Biochemist: What is the target, and where does the binder sit?

Structural biologist: It is EutN, a bacterial ethanolamine utilization protein. The site spans largely hydrophobic strands, a neighboring helix, the amino terminus and loops that include an acidic tail. Everything I describe, structure and binding outcome alike, is computed rather than measured.

Biochemist: The target sequence is: MVIGRLIGSIWATNKYEELDGMKLMRVEVLTGIDAGKQIVCIDTISAGMGERVLVTTGSSAYQFVRERFQKNAPVDAVIVGIIDEDVSL

The starting design, a three-helix minibinder of 63 residues, is: SSEEEEYLKQRKEMIEMLSKATKGSVSKATLKMLMAYEDPEDIKRNHKSMREEYKELLKKKKQ

The first step combines A21M in helix 1 with K61R in helix 3. What happens?

Structural biologist: Predicted binding is stronger, so this becomes the template, the best design so far and the basis for further edits. Ala21 touches target Ile83, while the longer methionine also reaches Ile3. Lys61 only grazes the target's tail, whereas arginine hydrogen-bonds to the Asp84 backbone there. Either edit could be responsible.

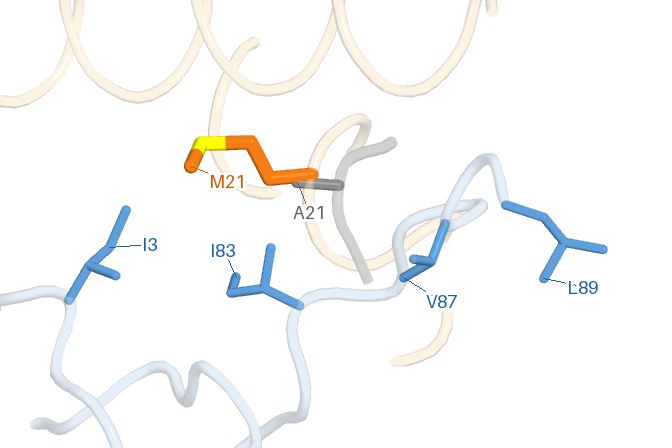
A21M near target Ile3 and Ile83, with the old side chain gray, the new one orange and target residues blue. Throughout, dashed lines are the polar contacts of just the one model drawn; the text follows the consensus of the predictions, so the two can differ.

Biochemist: What about K23R, in the loop after helix 1?

Structural biologist: Predicted binding is about the same, and the template stays. Both side chains lie against target Asp84, and the salt bridge moves from target Asp86 to Asp84, apparently an even trade.

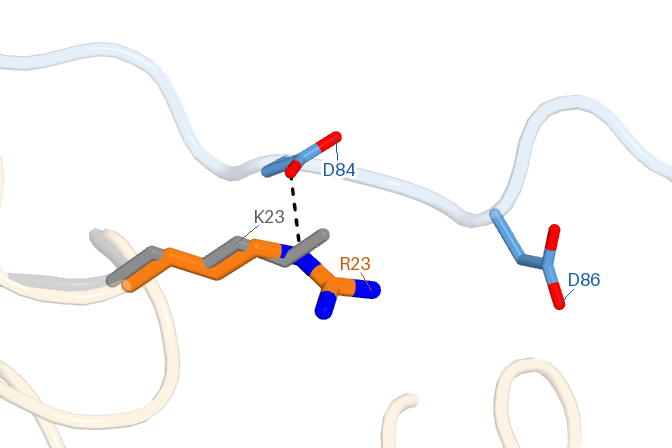
K23R beside target Asp84 and Asp86.

Biochemist: And M50I, in helix 3?

Structural biologist: The predicted effect is positive, and Ile50 joins the template. Methionine contacts target Val2 and Ile3; isoleucine contacts Ile3 and Thr31. Binder Asn46 also regains a hydrogen bond to the backbone of target Met1. The branched, less flexible side chain may seat this helix better.

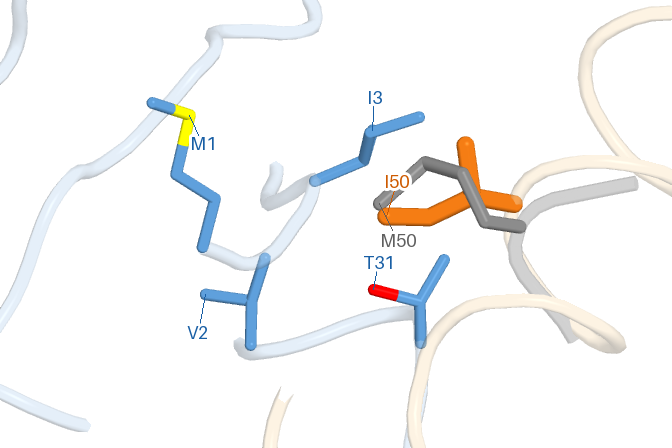
M50I with target Met1, Val2, Ile3 and Thr31.

Biochemist: Farther along that helix, what does L57I do?

Structural biologist: It leaves predicted binding essentially unchanged, so leucine stays. Contact shifts from target Glu85 to Ile83, while binder Met21 loses its backbone hydrogen bond with target Asp84. Those changes may offset each other.

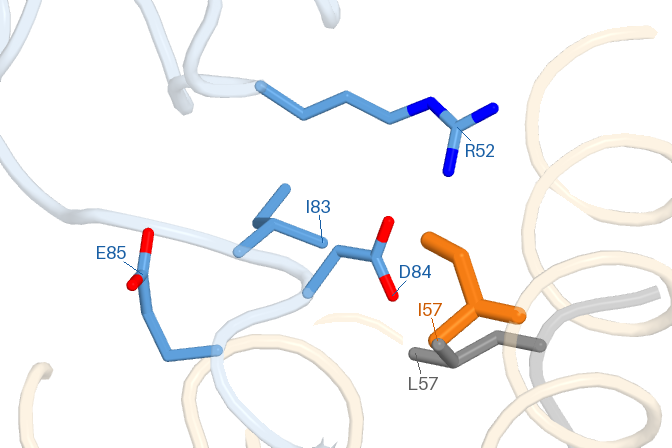
L57I near target Ile83, Asp84 and Glu85.

Biochemist: How does the design fare with M21A plus Y37D, in helix 2?

Structural biologist: Predicted binding is far weaker, and neither edit is kept. In the template, Met21 rests on target Ile3 and Ile83, and Tyr37 covers target Ser59, Ser60 and Gln63. The variant cannot be placed reliably, so its contacts are unknown. Shrinking both side chains plausibly removes too much packing, but I cannot divide the blame.

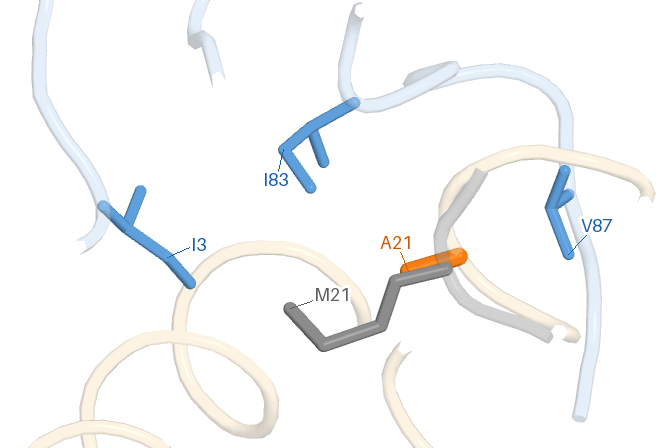
M21A with target Ile3, Ile83 and Val87.

Biochemist: What comes of L57R?

Structural biologist: The predicted effect is negative, so Leu57 remains. Leucine simply leans on target Glu85. Arginine forms a salt bridge with it, but also approaches the positive charge of target Arg52, and binder Met21 loses contact with target Ile3. Repulsion and disturbed packing may outweigh the new bridge.

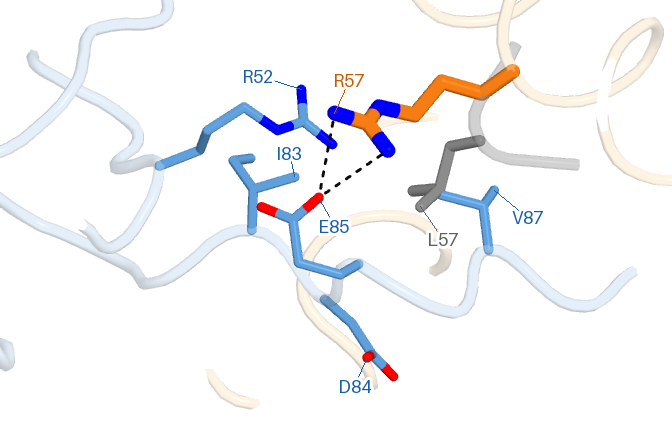
L57R among target Arg52, Glu85 and Val87.

Biochemist: What does K23R do now that the template has Ile50?

Structural biologist: Again the predicted effect is neutral, and lysine stays. Lysine lies against target Asp84, while arginine only brushes Glu85 and Asp86. That change in contact has no evident cost.

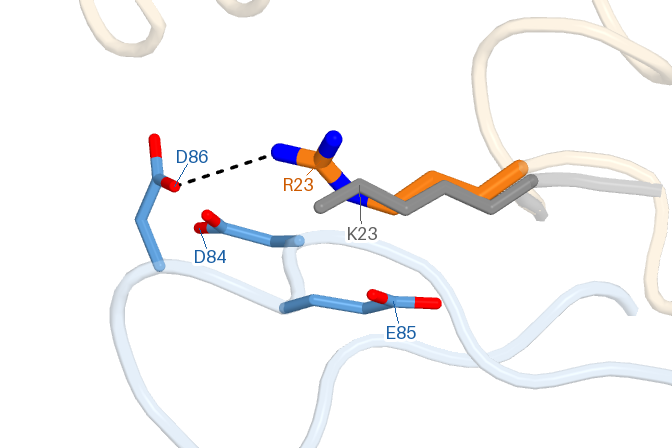
K23R near target Asp84, Glu85 and Asp86.

Biochemist: And M21A together with R61K?

Structural biologist: That makes predicted binding much weaker, and the template holds. Alanine retains the contact with target Ile83 and the backbone bond to Asp84, but cannot reach Ile3. Lysine touches target Asp86 instead of hydrogen-bonding to the Asp84 backbone. This supports the first step's pair without separating its members.

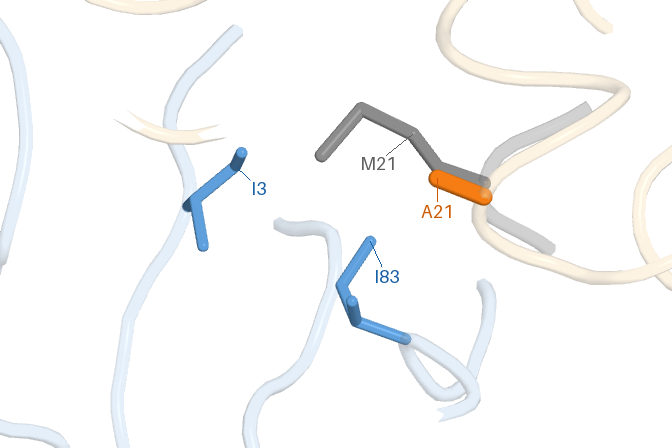
M21A beside target Ile3 and Ile83.

Biochemist: What happens with E53I, in helix 3?

Structural biologist: Predicted binding strengthens, and Ile53 is carried forward. Both side chains contact target Ile3 and Thr31, a patch that probably suits a hydrophobic residue better. Glu53's salt bridge to target Arg52 disappears, but binder Glu56 takes over that partner, which may compensate.

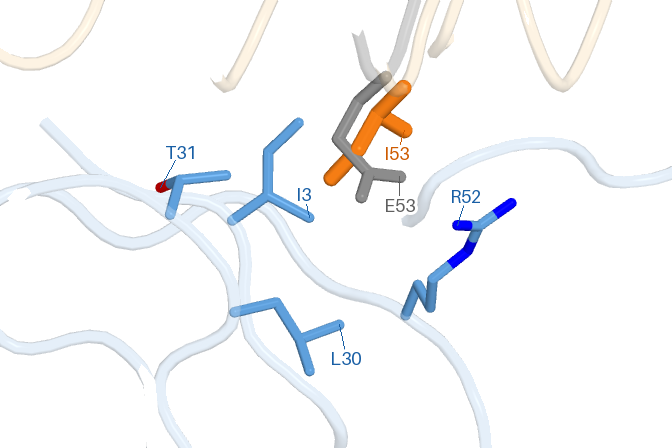
E53I with target Ile3, Thr31 and Arg52.

Biochemist: How about N46Y and E56L, both in that helix?

Structural biologist: The predicted effect is strongly negative, so both are dropped. Tyrosine keeps Asn46's hydrogen bond to the target Met1 backbone and adds packing there, but binder Glu38 loses its hold on that methionine. Leu56 gives up the bridge to target Arg52 and finds no lasting partner. Either disruption could matter.

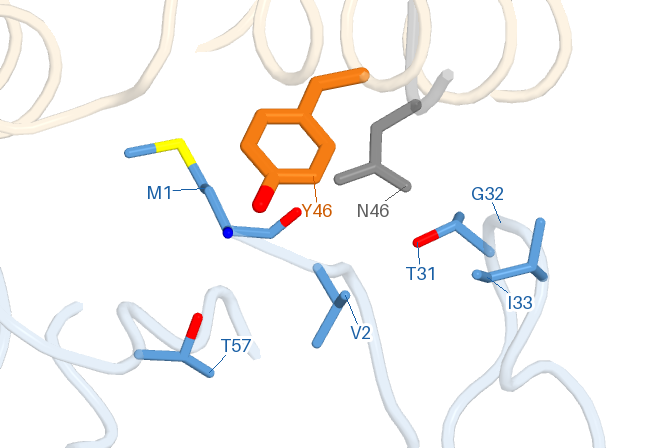
N46Y near target Met1, Val2 and Thr31.

Biochemist: What follows from M33E, in helix 2, combined with L57E?

Structural biologist: Weaker predicted binding, leaving the template as it is. Binder position 33 trades packing on target Glu67 for a salt bridge with Arg68. Binder position 57 trades packing on target Glu85 for a hydrogen bond to the Ser88 backbone. Meanwhile, binder Met21 loses target Ile3. The new polar contacts may not repay the lost packing, though neither edit is isolated.

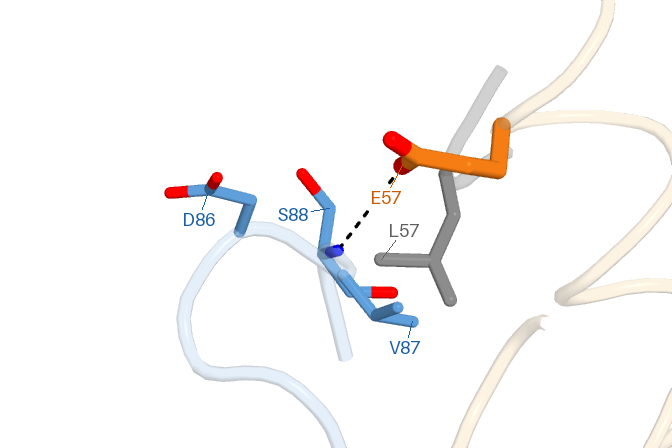
L57E near target Asp86, Val87 and Ser88, with the old binder laid onto the new pose.

Biochemist: And K20E, in helix 1, together with K23R?

Structural biologist: Predicted binding is stronger, and both enter the template. The contacts don't explain it. Neither lysine nor glutamate at binder position 20 touches the target consistently. Arg23 keeps lysine's salt bridge to target Asp84 and hydrogen bond to the Asp86 backbone, while losing the one to Ser88.

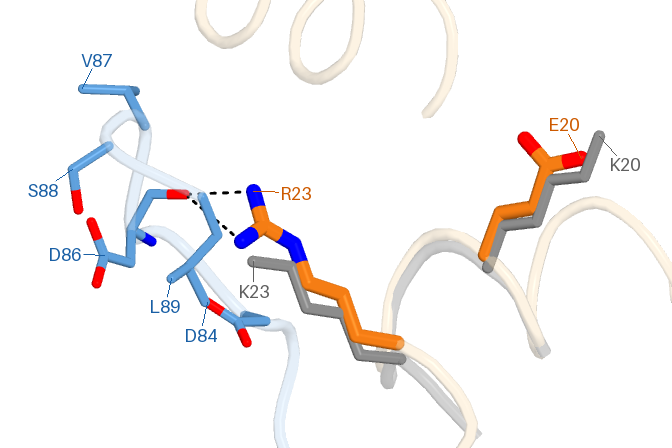
K23R and K20E with target Asp84, Asp86 and Ser88.

Biochemist: What does E56F do?

Structural biologist: It has a large negative predicted effect, so Glu56 stays. Phenylalanine cannot replace the salt bridge to target Arg52, and its ring settles nowhere on the target. That suggests this position needs charge more than bulk.

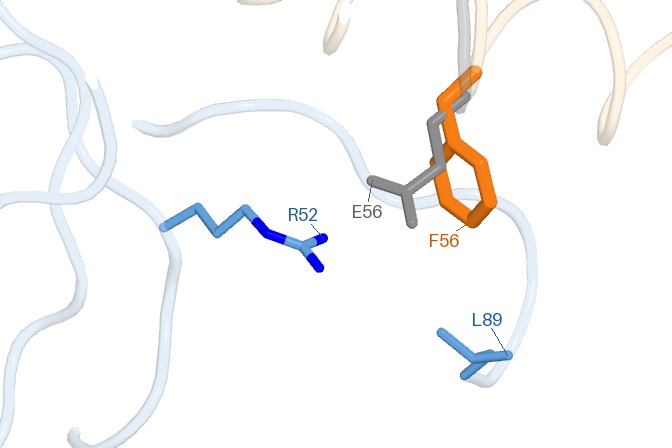
E56F with target Arg52 and Leu89.

Biochemist: Back in the binder's loop, what about R23M?

Structural biologist: Predicted binding weakens, and arginine is retained. Methionine lies against target Asp84 and Val87, but lacks the salt bridge to Asp84 and the hydrogen bond to the Asp86 backbone. A positive charge seems better suited to this acidic stretch.

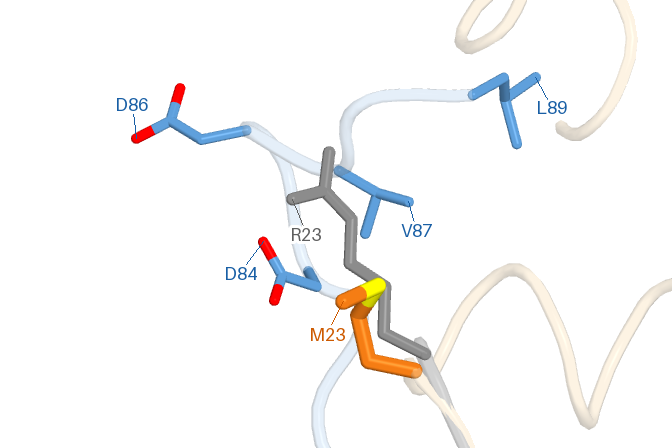
R23M beside target Asp84, Asp86 and Val87.

Biochemist: And E56L on its own?

Structural biologist: Predicted binding is far weaker, and the edit is discarded. The bridge to target Arg52 vanishes, with no steady replacement and no other contact change. Leucine and phenylalanine thus both point to the value of that charge pair. E56L could also account for the earlier loss alongside N46Y, leaving tyrosine's own effect unknown.

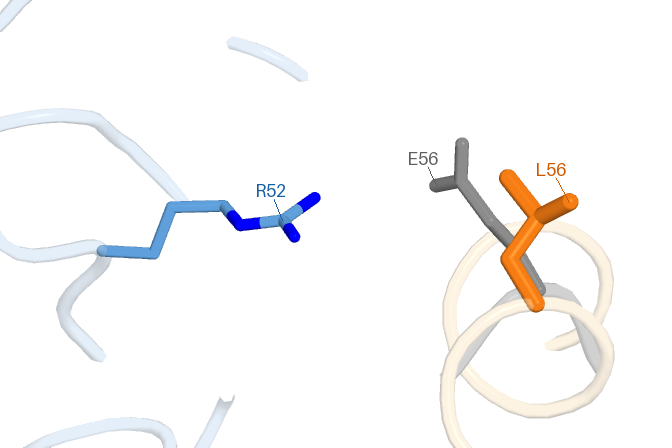
E56L with target Arg52.

Biochemist: What does R61K do by itself?

Structural biologist: The predicted effect is negative, so Arg61 stays. Lysine touches target Val87 and Ser88 but loses the hydrogen bond to the Asp84 backbone. Since charge is preserved, arginine's reach and hydrogen-bonding geometry probably matter. The larger loss when M21A accompanies this edit hints that Met21 contributes too, although the templates differ.

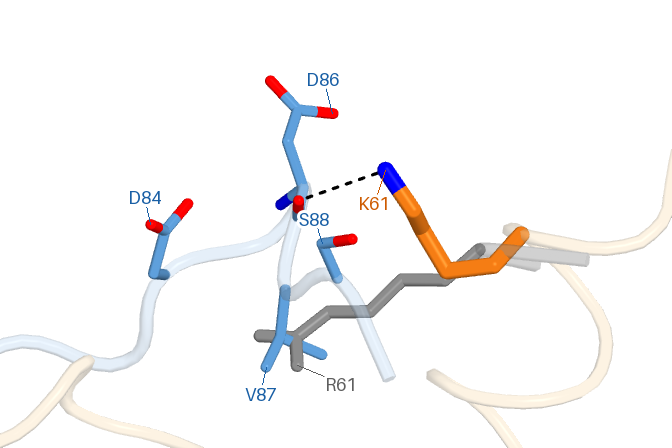
R61K near target Asp84, Val87 and Ser88.

Biochemist: How does R23K compare with the template?

Structural biologist: Predicted binding hardly changes, and the template keeps arginine. Lysine preserves the salt bridge to target Asp84, though not the bond to the Asp86 backbone, so either positive residue seems adequate. By inference, K20E is the likelier source of the gain from K20E with K23R, for reasons the contacts don't reveal.

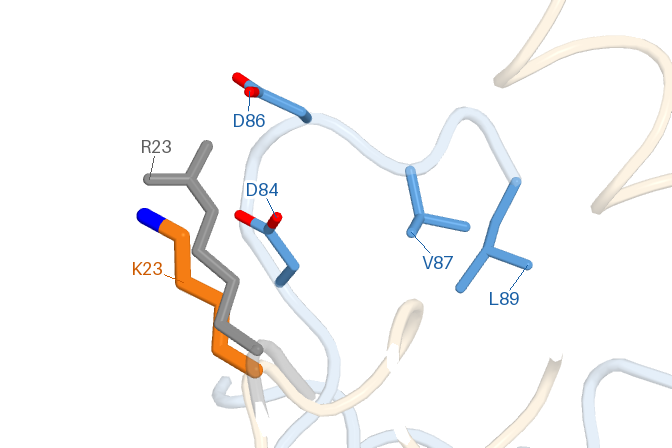
R23K beside target Asp84 and Asp86.

Biochemist: What about I53E with R61K?

Structural biologist: Together they make predicted binding much weaker, and neither is adopted. Glu53 keeps isoleucine's contact with target Ile3 and adds Thr31 and a bridge to Arg52, while Lys61 again loses the bond to the target Asp84 backbone. The loss exceeds that from R61K alone, suggesting isoleucine suits binder position 53 better despite glutamate's added contacts.

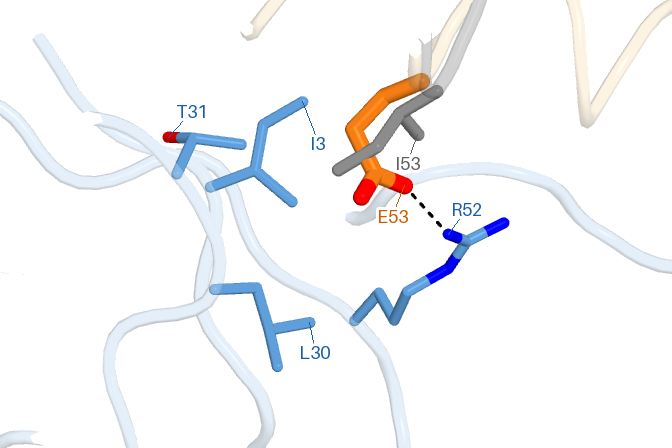
I53E among target Ile3, Thr31 and Arg52.

Biochemist: Which design is best overall?

Structural biologist: The template carrying K20E, A21M, K23R, M50I, E53I and K61R. Its predicted binding is far stronger than the starting design's, and its interface is modeled with confidence.

Its sequence is: SSEEEEYLKQRKEMIEMLSEMTRGSVSKATLKMLMAYEDPEDIKRNHKSIREIYKELLKKRKQ

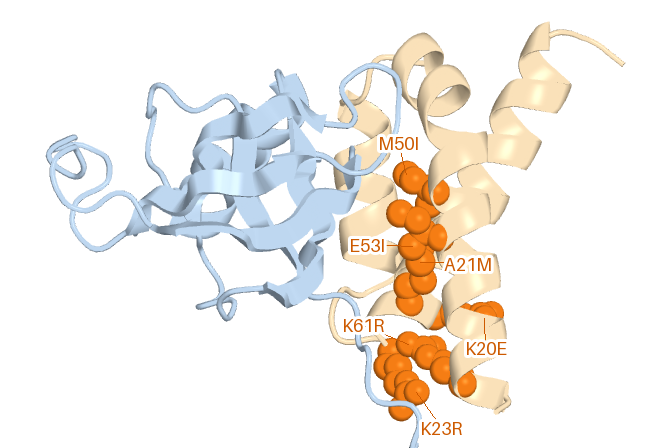
The whole final complex, with the target pale blue, the binder pale orange and side chains that differ from the start as orange spheres.

Biochemist: So what does this target want from a binder?

Structural biologist: The predictions favor hydrophobic side chains around target Ile3: isoleucine at binder positions 50 and 53, and probably methionine at 21. Binder Leu18 on target Leu54, binder Leu34 on target Met1, Phe64 and Val80, and binder Tyr37 on target Ser60 and Gln63 extend the packing. Binder Glu38, Asn46 and Ser49 hydrogen-bond to the target backbone. None of these supporting positions is tested alone.

Around that packing, the predictions favor glutamate at binder position 56, facing target Arg52, and two positive binder residues near target Asp84: arginine at 61, and arginine or lysine at 23. Binder Glu20 may help without direct contact. They disfavor hydrophobic replacements for binder Glu56 or Arg23, lysine at 61 and, more tentatively, charge at 57, where leucine and isoleucine serve about equally. An added salt bridge does not guarantee stronger predicted binding, especially when it replaces a hydrophobic side chain.